A nanobody against grass actin-depolymerizing factor 1

The starting design is a 116-residue nanobody that sets all three CDRs against actin-depolymerizing factor 1 from grasses (Poaceae), around a short helix and its flanking loops. All structures and binding effects described here come from computation rather than measurement.

Target: MSNSASGMAVCDECKLKFLELKAKRSFRFIVFKINEKVQQVVVDRLGQPGESYDDFTACLPADECRYAVFDFDFVTDENCQKSKIFFISWAPDTSRVRSKMLYASSKDRFKRELDGIQVELQATDPSEMSMDIVKSRAL

Starting nanobody: EVKLVESGGGLVQPGGSLRLSCAASGSISIFKRMGWYRQTPGKQRDLVADITSKGYKYYGDSVKGRFTISRDNTKNTVYLQMNSLKPEDTAVYYCYGRDKSLKDYWGQGTQVTVSS

Numbering is sequential along each chain and follows no antibody scheme. From CDR1, Lys32 and Arg33 meet the target helix carrying Asp54, Asp55 and Ala58. CDR2 extends from that helix across a loop to the target's Arg45, on a strand. CDR3 places Arg98 and Leu102 by the helix's other end.

The first candidate combines R33L and D50S. The binder's Arg33 forms a salt bridge with the target's Glu51, hydrogen-bonds to the Asp55 backbone and rests on Ala58 and Cys59, though it lies near the like-charged Arg45. Asp50, in CDR2, pairs with that same arginine. Together the mutations are predicted to weaken binding. No reliable pose emerges, plausibly because neither replacement can form a salt bridge.

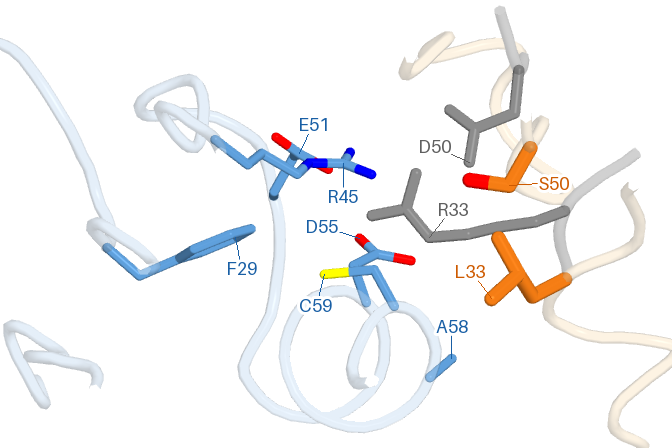
R33L and D50S, with old side chains in gray, new ones in orange and target residues, including Arg45, Glu51 and Asp55, in blue. Only one of the repeated predictions is pictured each time, with dashes for its possible hydrogen bonds; the text goes by what most predictions agree on, which may be fewer bonds.

Next, R33L comes with R98L. The binder's Arg98 lies against the target's Ala58 and hydrogen-bonds to the backbone there and at Leu60. This candidate is expected to reduce affinity sharply. Its placement is uncertain, but leucine side chains cannot donate the hydrogen bonds that both arginines supply.

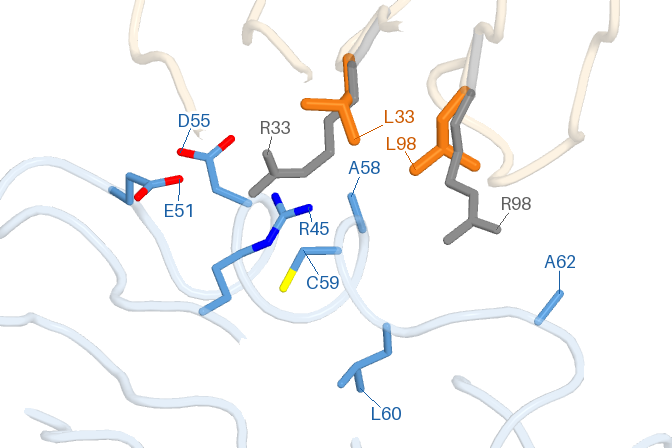
R33L and R98L laid onto the earlier pose, near target Glu51, Asp55, Ala58 and Leu60.

Another candidate pairs R98L with K54G, which removes a CDR2 salt bridge to the target's Asp55. The prediction is weaker binding, with no settled geometry. Lost polar contacts are a likely cause, though the two mutations cannot be separated.

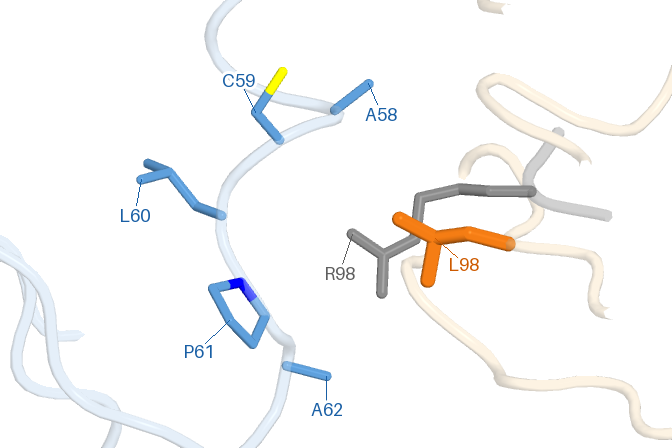
R98L beside the target stretch from Ala58 to Ala62.

Y56Q changes only the CDR2 tyrosine that lies over the target's Gln48, Gly50 and Glu51. It is predicted to be very damaging, and the complex cannot be modelled with confidence. Glycine leaves a loop's backbone exposed, and a flat ring probably covers that surface better than a flexible amide.

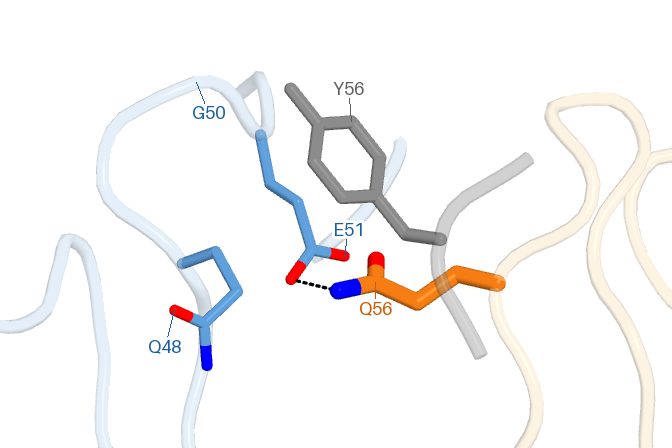
Y56Q at target Gln48, Gly50 and Glu51.

Y56L replaces the same ring, alongside D104L at a CDR3 aspartate that only grazes the target's Ala62. Affinity is expected to fall steeply. There is no dependable pose to inspect; branched leucine may fit the loop poorly, but either mutation could be responsible.

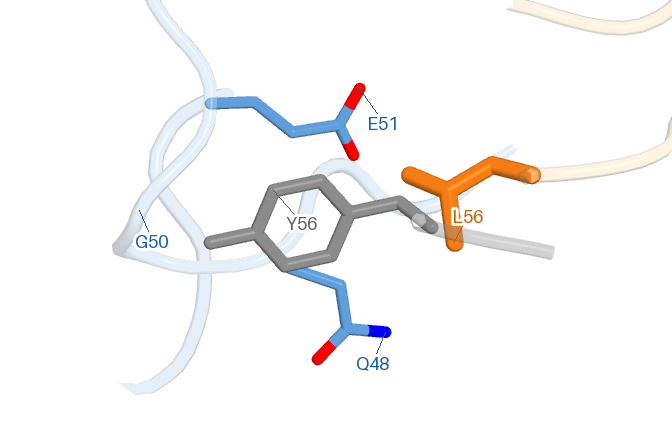
Y56L against target Gln48, Gly50 and Glu51.

Still on the starting design, K57S and Y58S shorten adjacent CDR2 side chains. Lys57 has no persistent partner, while Tyr58 leans on the target's Arg45. The pair is predicted to strengthen binding and becomes the running best. Ser57 makes a backbone hydrogen bond to the target's Gln48, and Ser58 hardly reaches Arg45, which now meets the binder's framework through a hydrogen bond with Tyr37 and packing with Leu47. Smaller side chains may let the surfaces settle together. That apparently outweighs losing the salt bridge from binder Lys32 to target Asp55, and bringing binder Asp61 near the like-charged target Glu13.

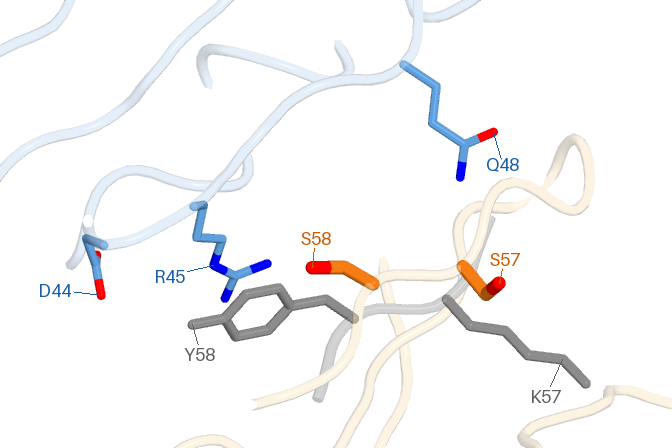
K57S and Y58S near target Asp44, Arg45 and Gln48.

With both serines carried forward, Y96Q and L102W alter CDR3. Tyr96 brushes the target's Arg45, and Leu102 sits against its Ala58 and Pro126. This candidate is expected to enhance affinity greatly and takes over as the running best. Trp102 spreads across the target's Leu60, Ala62, Trp90 and Pro126 and hydrogen-bonds to the Thr57 backbone. Gln96 makes no lasting contact, and the recent contacts of binder Tyr37, Leu47 and Ser57 drop away. The indole, a broad nonpolar surface with a hydrogen-bond donor, seems well matched to this patch, although Y96Q may contribute too.

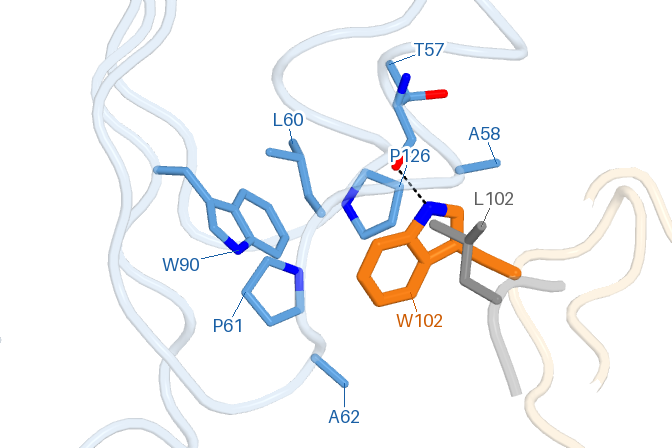
L102W among target Thr57, Leu60, Ala62, Trp90 and Pro126.

On this background, Y56H and W102M exchange the ring over the target's Gly50 loop and the indole on its nonpolar patch. Binding is predicted to weaken severely, and no clear arrangement emerges. Both replacements are smaller and probably cover less of the target.

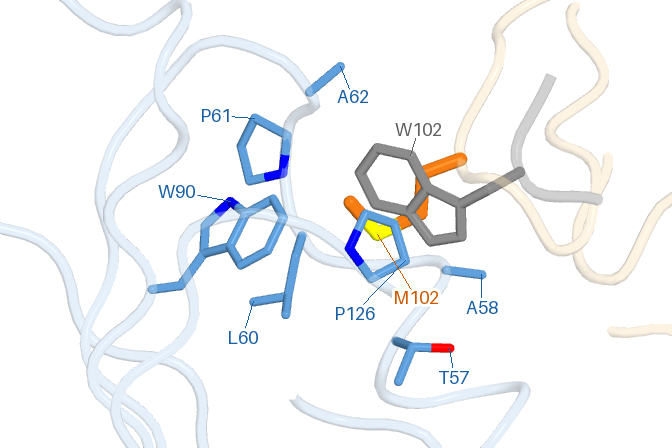
W102M with target Leu60, Trp90 and Pro126.

R33N and W102Q put amides in place of the arginine paired with the target's Glu51 and the tryptophan beside its Pro126. A large loss of affinity is expected. The pose is unresolved, but giving up both a salt bridge and nonpolar packing would explain the result.

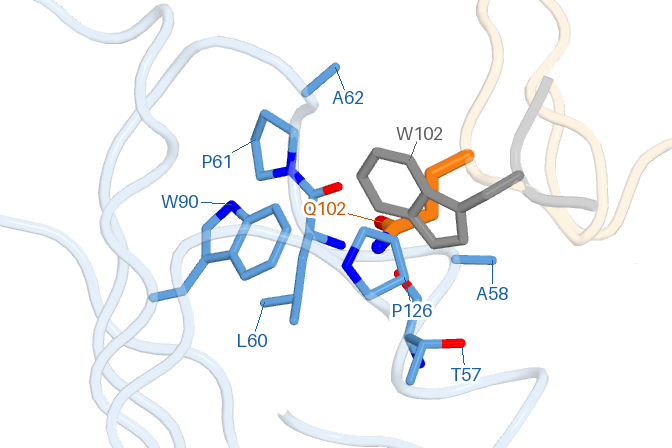
W102Q with target Thr57, Leu60, Trp90 and Pro126.

K32H and R33V both fall in CDR1. In the running best, Lys32 forms a salt bridge with the target's Asp54, while Arg33 keeps its original partners. The combination is predicted to be damaging. His32 contacts the target's Asp54 and Ala58, and Val33 reaches only Ala58. The binder's Lys54 regains its salt bridge to Asp55, apparently too little to replace the polar contacts lost from CDR1.

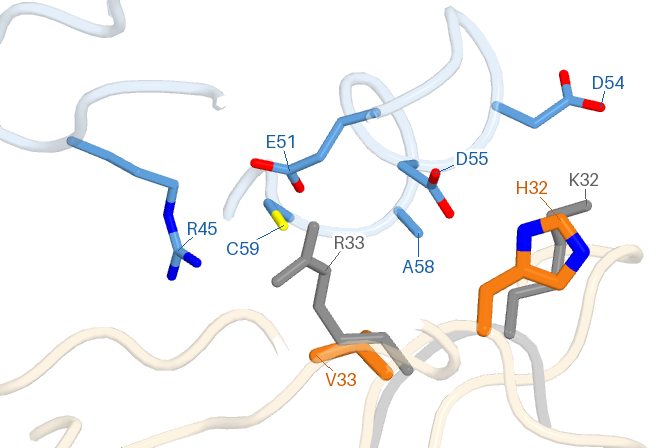
K32H and R33V near target Glu51, Asp54, Asp55 and Ala58.

D50Y alone replaces the CDR2 carboxylate paired with the target's Arg45. It is expected to reduce affinity markedly and leaves the binder's position in doubt. The charge pairing is necessarily gone, and the bulky ring may also crowd the site.

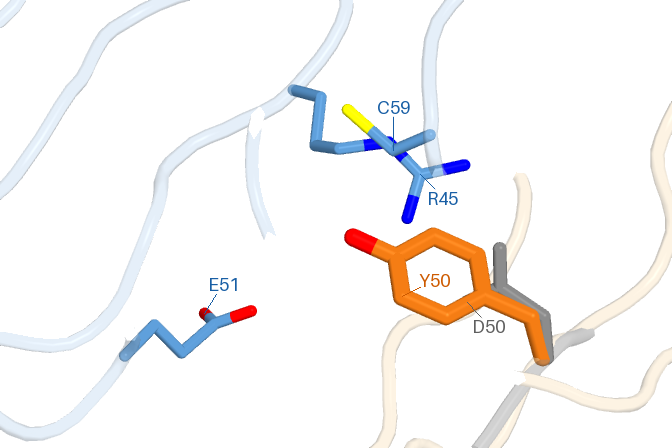
D50Y laid onto the earlier pose, near target Arg45, Glu51 and Cys59.

D104V changes just the CDR3 aspartate at the edge of the target's Ala62. It is predicted to be highly damaging, with no trustworthy pose. So slight a contact does not explain so large an effect.

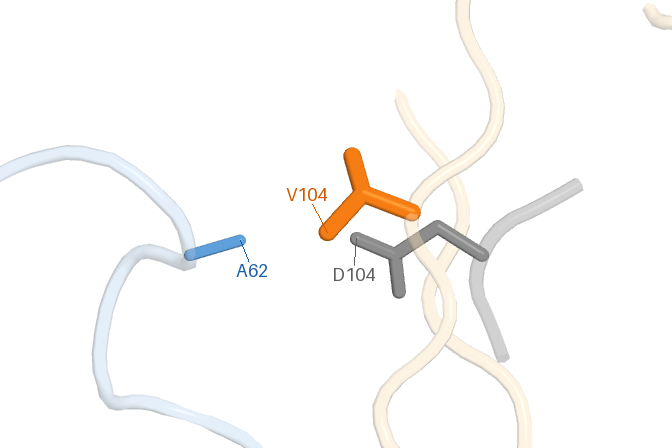
D104V beside target Ala62.

K32Q puts a neutral amide in place of the CDR1 lysine paired with the target's Asp54. The mutation is predicted to be advantageous and joins the running best. Gln32 stays against Asp54, adds contact with Ala58 and hydrogen-bonds to Asp55. A closer fit along the helix may be worth more than a salt bridge that competes with water.

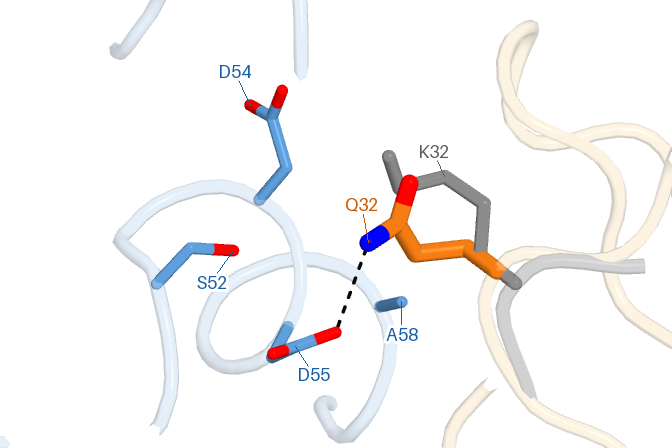
K32Q with target Ser52, Asp54, Asp55 and Ala58.

With Gln32 in place, Y56R and R98Y replace the ring on the target's Gly50 loop and the arginine holding its Ala58 and Leu60 backbone. Much weaker binding is predicted, and the model finds no convincing placement. Presumably the aromatic and the arginine cannot do each other's jobs.

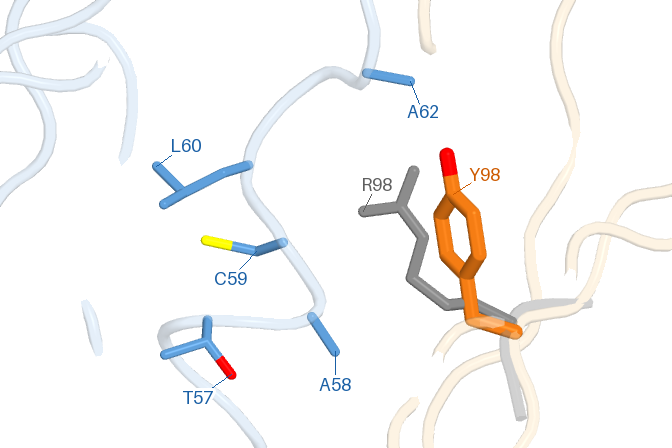
R98Y laid onto the earlier pose, near target Thr57, Ala58 and Leu60.

Y56H returns with W102V, again changing the residues over the target's Gly50 and Trp90. Affinity is expected to drop substantially. The binding geometry is uncertain, but valine is probably too short to span the patch that tryptophan covers, and histidine may add to the loss.

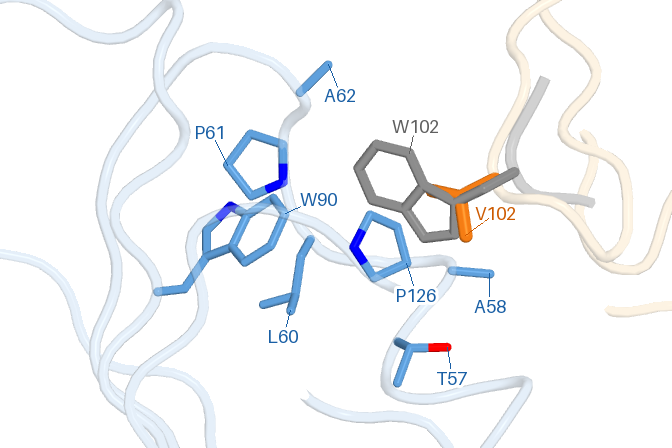
W102V laid onto the earlier pose, near target Leu60, Trp90 and Pro126.

Y56F removes the hydroxyl from the ring on the target's loop, while R98A trims away the group bonded to its Ala58 and Leu60 backbone. The pair is predicted to weaken binding greatly. Phe56 keeps the tyrosine's contacts, whereas Ala98 touches Ala58 without the hydrogen bonds, and the pose shifts. The binder's Trp102 trades its backbone bond at Thr57 for one to the side chain, and leaves the target's Ala62 for Met129. Binder Asp104 now bonds to the Ala62 backbone. Losing Arg98 looks the likelier cause, though neither mutation is tested alone.

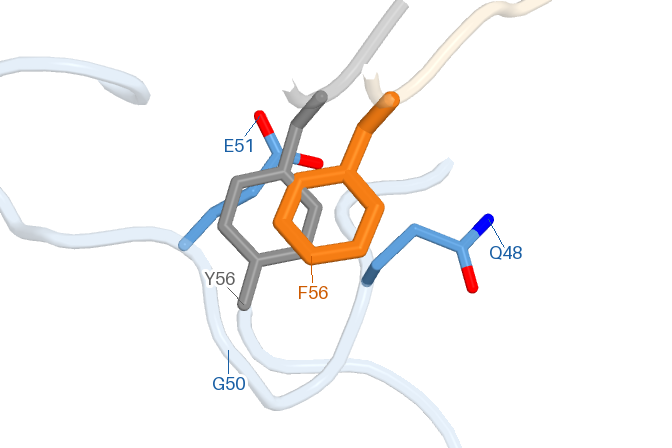
Y56F over target Gln48, Gly50 and Glu51.

The best design overall carries K32Q, K57S, Y58S, Y96Q and L102W, and is predicted to bind far more strongly than the start. Its interface is modelled with confidence. Binder Ser57 again makes its backbone hydrogen bond to Gln48, and binder Thr52 rests on the target's Asp55.

Final nanobody: EVKLVESGGGLVQPGGSLRLSCAASGSISIFQRMGWYRQTPGKQRDLVADITSKGYSSYGDSVKGRFTISRDNTKNTVYLQMNSLKPEDTAVYYCQGRDKSWKDYWGQGTQVTVSS

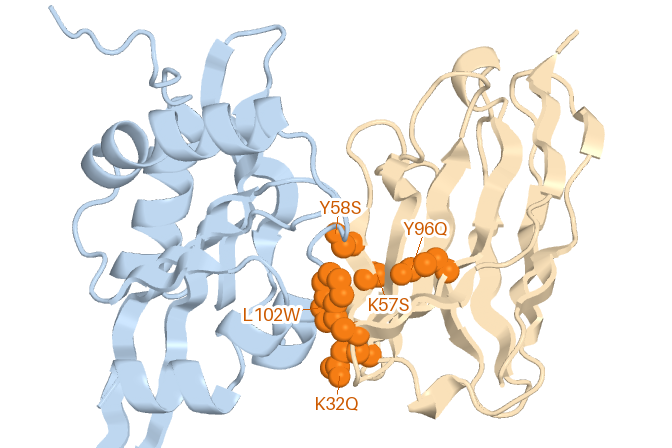
The final complex, with the target pale blue, the binder pale orange and side chains that differ from the start as orange spheres.

Against this target, the predictions favor a polar grip on the helix with an aromatic on either side. On the binder, that means tryptophan at 102 for the patch around target Trp90 and Pro126, and tyrosine at 56 for the Gly50 loop. Arginines at binder positions 33 and 98 supply hydrogen bonds to the target backbone, while Arg33 and Asp50 complement the target's Glu51 and Arg45. Glutamine is preferred to lysine at 32, despite the acidic surface opposite, and small serines are favored as a pair at 57 and 58. The predictions argue against shortening the arginines, shrinking the tryptophan or dropping the ring at 56, although much of that evidence comes from paired mutations. They also disfavor a bulky neutral residue at 50 and an aliphatic one at 104, where the aspartate matters more than its contacts suggest.